Client: A tryptophan on one of the target's helices meets two hydrophobic side chains of my starting binder. The target is a matrixin family metalloprotease from Bradyrhizobium, possibly just one domain of it.

Target sequence: MKLYGTVIRGSKWEIKEIPGCWENLQPKDQKYADLVRKVVAETWQTAAHGGVWFSKTWPLCTDGAPGVHVRVADEGAHTDVVGKYLDRKPSGITLNFSFNHWSKGCRDRREFCIRAVAVHEFGHAVGFTHEQNRDCPALSWLSAMATDNR

Starting binder: QFYLDVEKKSRPEILRITREESLKNGGDLNIIIDVLKQQKKAVDKAVDEGKSDDEVWRGIATFFAIIGLLIELANGEEVTFEV

Co-folded model of the target and the binder:
Amino acid sequence: MKLYGTVIRGSKWEIKEIPGCWENLQPKDQKYADLVRKVVAETWQTAAHGGVWFSKTWPLCTDGAPGVHVRVADEGAHTDVVGKYLDRKPSGITLNFSFNHWSKGCRDRREFCIRAVAVHEFGHAVGFTHEQNRDCPALSWLSAMATDNR
Amino acid sequence: QFYLDVEKKSRPEILRITREESLKNGGDLNIIIDVLKQQKKAVDKAVDEGKSDDEVWRGIATFFAIIGLLIELANGEEVTFEV
């Protein structure tokens, strides 16, 4: 399988530390929220000294809060725009911690699939995406690994 | 074509060596893409060998960290790659 990726010109954040906040995080989902933050830190935030990085704590969003607004809902995970255009955008990223409509493979491997979805959606937050007319092969690769090993 | 034994190195070592080699060669992004290809092969091998979820995830995290390095060194320019 071949993987493709594109970094969108002009989407680069103009600040080094990107804030995050949760729009509607419930206490029962805190462990998944913590896992999302850990995954983002260990992937997109490069250890290579001066790359993009995200704040260590993500509070509940206030109106107009800076940075990425993350909504938790029972729908397919998605990111509405890329890079800096997420700044202060309500519900810019949506994640699913309910598992109601996840595949059986992912329901059996919840943390693995949360990691996979988180790295994909936050790739859009740093400007990584595919061309408008292409599938996202990186997500396909991660999804195949999650479902093949049930 | 740049070769790095990604299976025997930590994520920080992979990132440091790859950055240094790219910069030594005029910021050549293909060096980073070569390492990315090798990391993907290592992840696919770990899956094929039935390695644990944690071991597979560490390889996946390193793969996307290398993409993060590519994005950083591309410095806002559009980059397209295939692995």

Consultant: That is the target's W44, which lies against the binder's third helix. Beyond that helix, a binder strand pairs with the target's strand from L3 to V7. All structures here are computed, and effects on binding are inferred from how their interfaces score, with nothing measured. Each candidate is compared with the template, the best design so far.

Client: In the binder's first helix, R19 rests on target A48 and hydrogen-bonds to its backbone. What does R19F do?

Consultant: It brings a large predicted loss. Phenylalanine finds no steady contact with the target, probably because its ring cannot replace arginine's long reach and hydrogen bond donors.

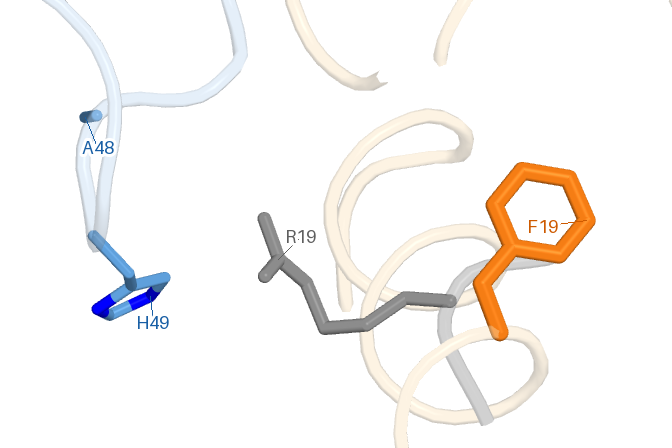
Close-up of R19F, with the old side chain in gray, the new one in orange and target A48 and H49 in blue. Throughout, dashed lines are the polar contacts of just the one model drawn; the discussion ignores those that don't recur across predictions.

Client: G68, in the third helix, only grazes target W44 and T46. How about G68A?

Consultant: That candidate ranks higher and becomes the template. The added methyl group sits against W44, and elsewhere binder R11 gains a salt bridge to target E42. Alanine likely fills a small gap, and it also suits a helix better than glycine does.

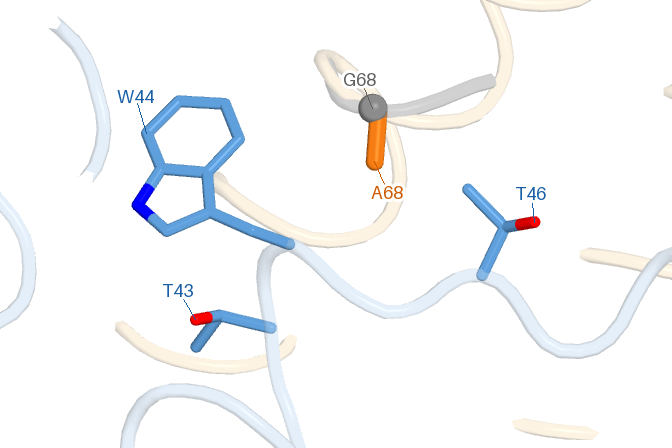
Close-up of G68A with target T43, W44 and T46.

Client: Binder D44, in the second helix, hydrogen-bonds to target W141. And D44E?

Consultant: It is inferior by the score. Glutamate keeps the bond and adds packing against W141, so the contacts do not explain the result.

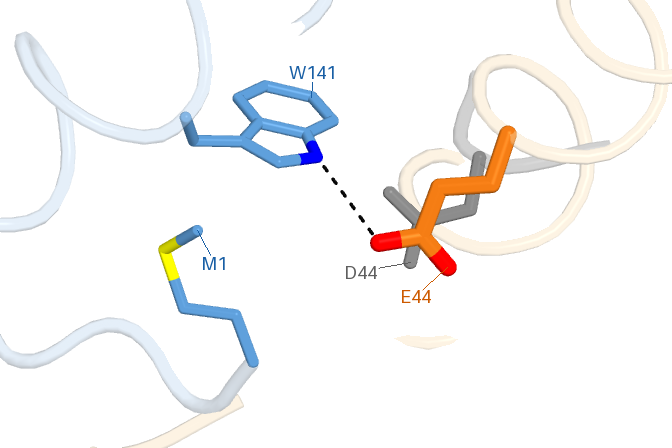
Close-up of D44E with target M1 and W141.

Client: F64, in the third helix, lies among target T43, W44, V119, P137 and A138. What happens with F64I?

Consultant: The substitution is predicted to be strongly deleterious. Isoleucine still touches the first three but misses P137 and A138, and binder W57 loses its hydrogen bond to target E42. A short, branched side chain seems unable to span this pocket as a ring does.

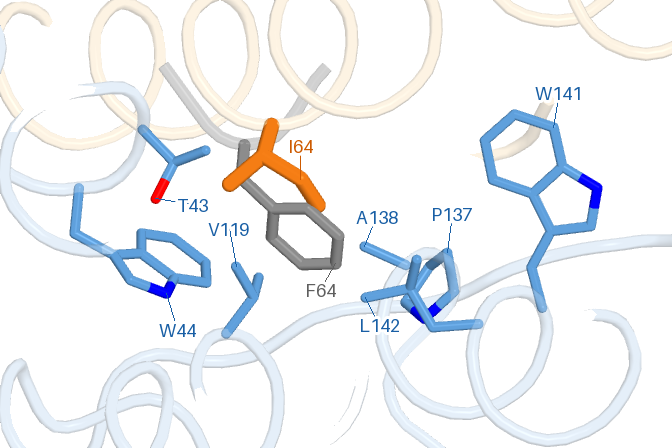
Close-up of F64I with target T43, W44, V119, P137, A138, W141 and L142.

Client: Earlier in that helix, D53 forms a salt bridge with target R109 and leans on F112. How does D53N fare?

Consultant: It ranks lower. Asparagine stays against F112, but the salt bridge is gone. Since the two side chains are nearly the same shape, the charge is probably what matters.

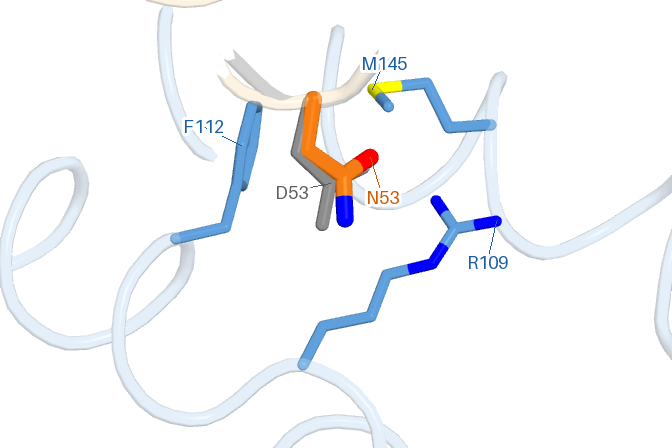
Close-up of D53N with target R109, F112 and M145.

Client: A65, on the same helix, makes only light contact with target E42 and T43. What of A65Q?

Consultant: That is a predicted loss. Q65 hydrogen-bonds to the backbone of E42 and engages T43, but the salt bridges from binder R11 to target E42 and from binder D54 to target R115 both disappear. The bulkier residue may disturb how the helix sits.

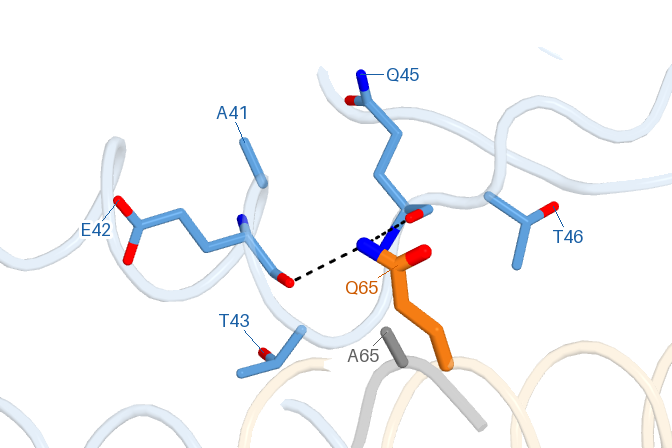
Close-up of A65Q with target A41, E42, T43, Q45 and T46.

Client: On the binder's strand, E82 lies against target K2 and Y4, with a salt bridge to the lysine and a hydrogen bond to the tyrosine. Suppose we take E82W?

Consultant: The candidate is inferior by the score. Tryptophan covers both residues but makes neither polar interaction, which suggests that packing alone is not enough here.

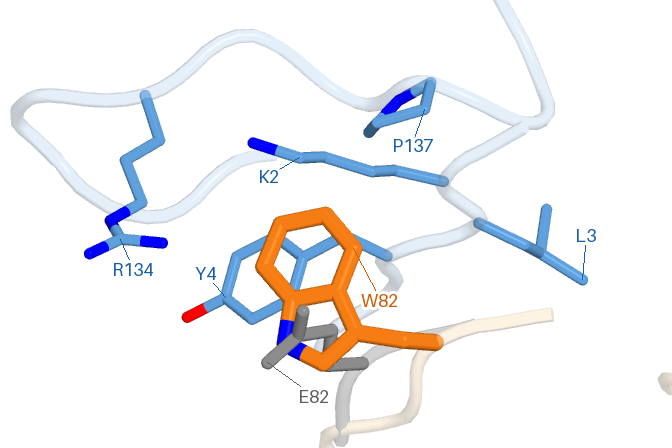
Close-up of E82W with target K2, L3, Y4, R134 and P137.

Client: Back at binder F64, with its contacts to target T43, W44, V119, P137 and A138, what does F64V give?

Consultant: It ranks below the template. Like isoleucine, valine falls short of P137 and A138, and the bond from binder W57 to target E42 is lost. Insufficient reach fits both results, though it does not explain why the smaller valine suffers less.

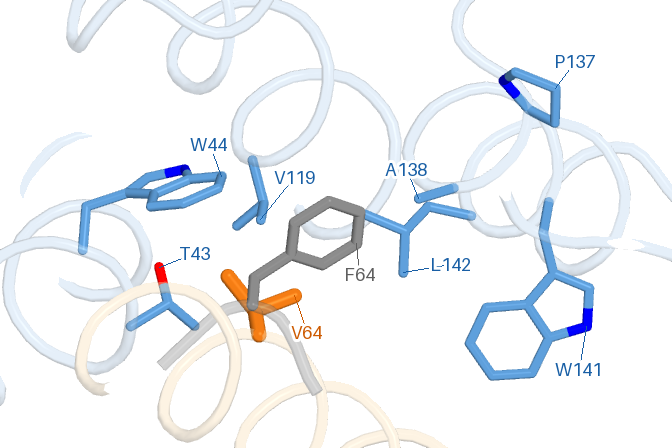
Close-up of F64V with target T43, W44, V119, P137, A138, W141 and L142.

Client: T80, on the binder's strand, just brushes target G5 and T6. What about T80Q?

Consultant: It is predicted to be neutral, so the template stays. Glutamine is equally peripheral, and this side chain apparently contributes little to the interface.

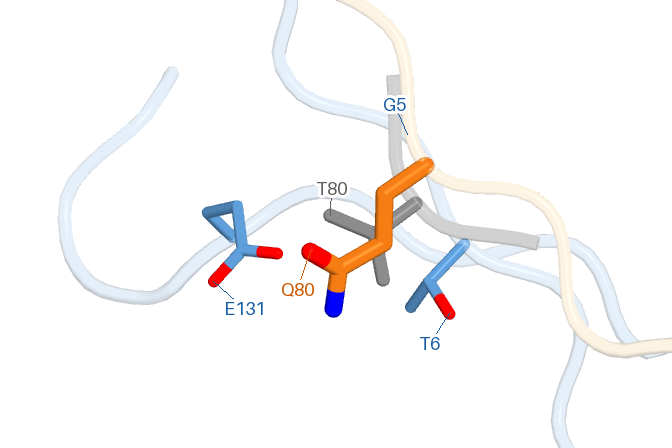
Close-up of T80Q with target G5, T6 and E131.

Client: W57, in the third helix, contacts target V39, F112, R115 and V119 and hydrogen-bonds to E42. How does W57L compare?

Consultant: It ranks far lower. Leucine touches F112, R115 and A116, but gives up V39, V119 and the hydrogen bond. Binder R11 and A61 also lose contact with target E42. Tryptophan probably suits this site because it combines a broad hydrophobic face with a ring NH that can bond to glutamate.

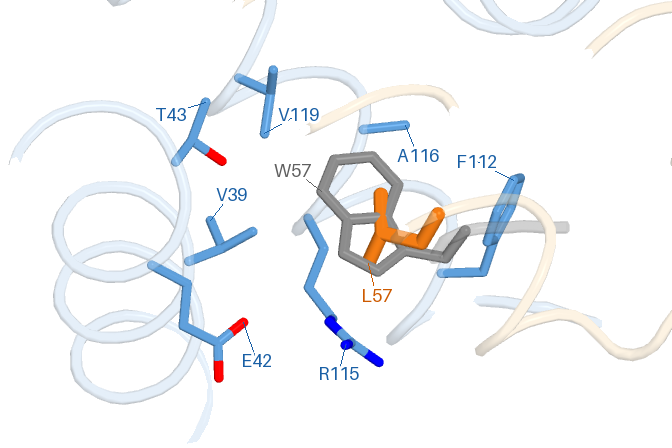
Close-up of W57L with target V39, E42, T43, F112, R115, A116 and V119.

Client: Binder V79 pairs with target V7, backbone to backbone. What is the effect of V79T?

Consultant: The substitution is predicted to be deleterious. The pairing survives, and binder T80 even gains a hydrogen bond to target T6, so the contacts offer no clear cause. A polar hydroxyl might fit the binder's own packing less well.

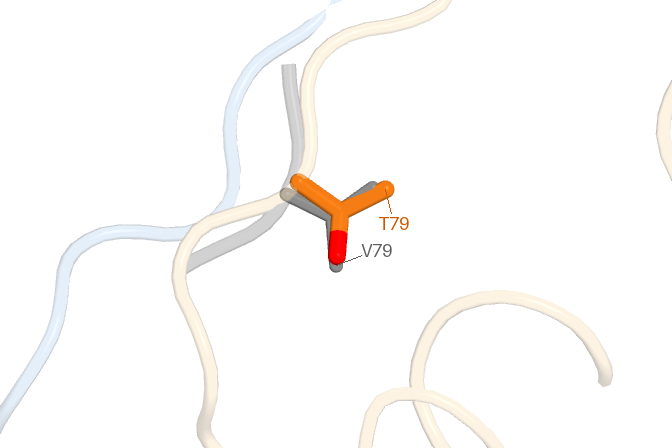
Close-up of V79T, with no target residue near enough to be drawn.

Client: N75, in the loop before the binder's strand, scarcely touches target K12. And N75D?

Consultant: This one is superior by the score, and the template now carries G68A/N75D. Aspartate forms a salt bridge with K12, while binder R19 settles against target H49. The likely benefit is a negative charge placed beside the lysine with almost no change in size.

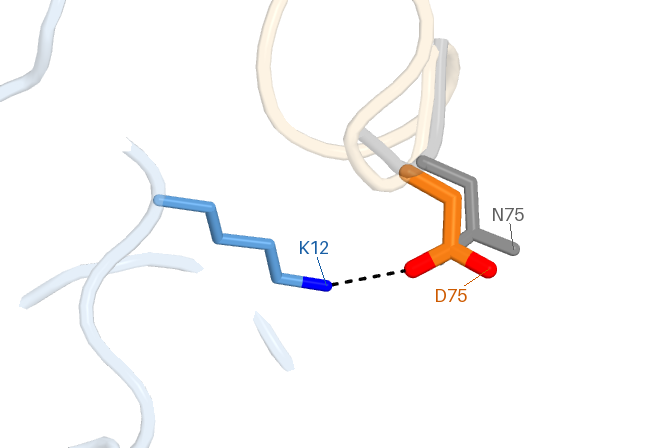
Close-up of N75D with target K12.

Client: In the same loop, E78 lies along target R9. What does E78S do?

Consultant: A loss is predicted. Serine hydrogen-bonds to the backbone of target V7 and R9, but no longer packs along the arginine, and contacts around the target's W141 helix rearrange. A long acidic side chain may complement R9 better, even without a steady salt bridge.

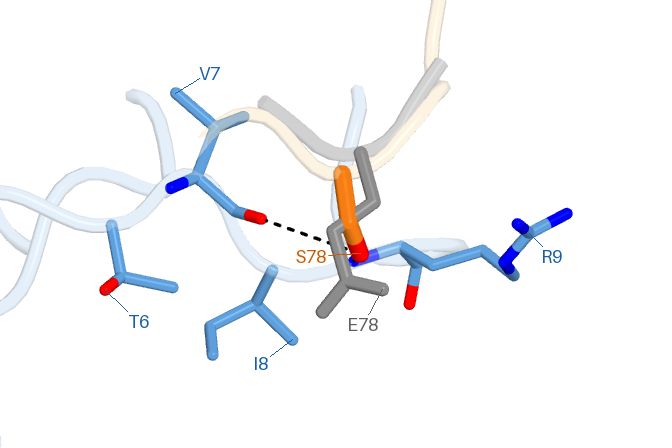
Close-up of E78S with target T6, V7, I8 and R9.

Client: In this template, binder F64 touches target T43, W44, V119 and P137. Where does F64W land?

Consultant: It ranks about level, and phenylalanine stays. Tryptophan keeps the first three contacts and exchanges P137 for L3, F128 and H130, while binder V47 comes away from target W141, A144 and M145. Those changes may cancel out. Taken with isoleucine and valine, this suggests the pocket favors a large aromatic side chain more than any particular contact.

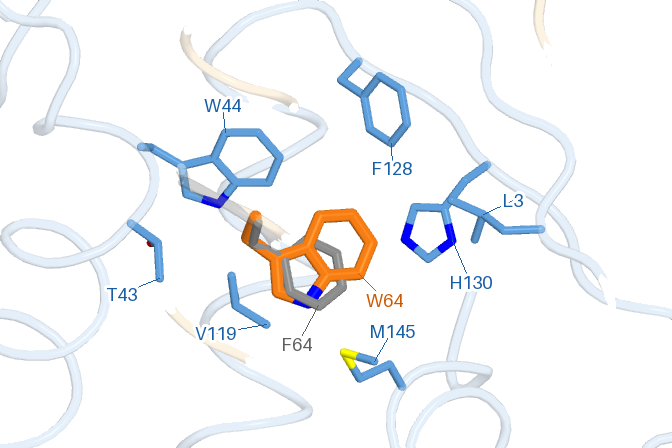
Close-up of F64W with target L3, T43, W44, V119, F128, H130 and M145.

Client: Near the end of the third helix, E72 hydrogen-bonds to target T46 and rests on H49, G50 and G51. How about E72S?

Consultant: By the score, it is inferior. Serine loses the hydrogen bond and only skims H49 and G50, so it is presumably too short to engage this target loop.

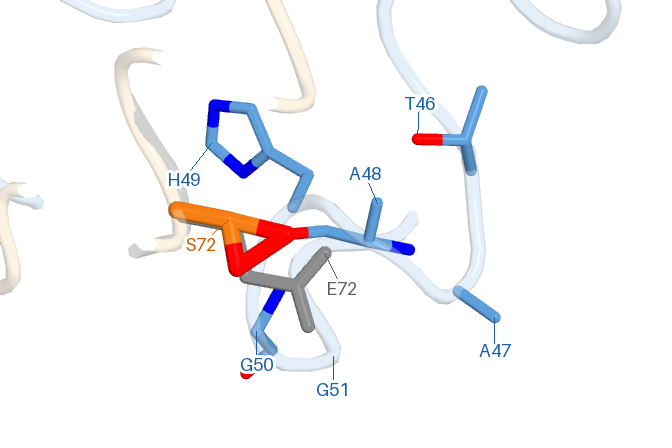
Close-up of E72S with target T46, A47, A48, H49, G50 and G51.

Client: R11, in the first helix, has its salt bridge to target E42. What happens with R11H?

Consultant: Little change is predicted, and the template keeps arginine. Histidine hardly contacts E42 or T46, and binder R19 leaves target H49. The salt bridge therefore looks dispensable, so its appearance or loss in earlier candidates probably explains little by itself.

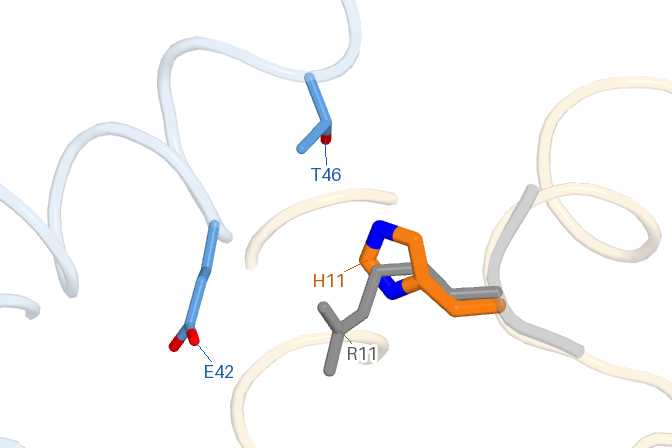
Close-up of R11H with target E42 and T46.

Client: Which design comes out best overall?

Consultant: The G68A/N75D template. It ranks far higher than the starting binder, and its interface is predicted with confidence.

Final binder: QFYLDVEKKSRPEILRITREESLKNGGDLNIIIDVLKQQKKAVDKAVDEGKSDDEVWRGIATFFAIIALLIELADGEEVTFEV

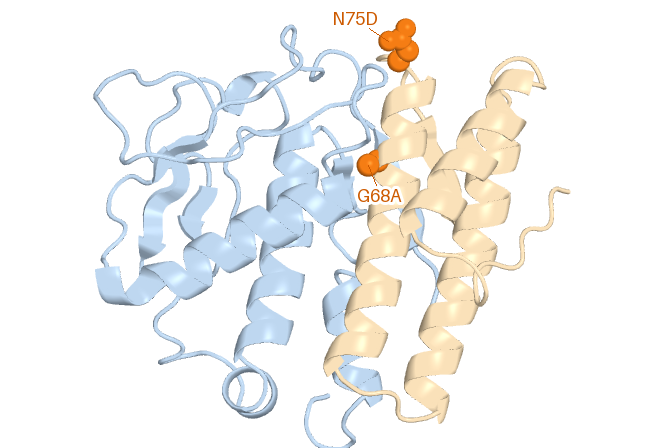
The whole final complex, with the target in pale blue, the binder in pale orange and the side chains changed by G68A/N75D as orange spheres.

Client: So what does this target want from a binder?

Consultant: The predictions favor a helix anchored by two aromatic residues: tryptophan at binder position 57, spanning target V39, F112, R115 and V119 and bonding to E42, and phenylalanine or tryptophan at 64, beside target W44. Alanine is favored over glycine at 68 and over glutamine at 65.

Around that core, they favor acidic binder residues: D53 for target R109, D75 for K12, E82 for K2 and Y4, E78 along R9 and E72 for the T46 loop. They also prefer the binder's R19 by target A48 and H49, its D44 by target W141, and its V79 in the paired strand. Binder positions 11 and 80 each tolerate the one alternative considered.

The changes to avoid are smaller aliphatic residues at the aromatic anchors, neutral replacements for those acidic side chains, and rings that displace the polar contacts at binder positions 19 and 82. Extra contacts alone are no assurance of a predicted gain.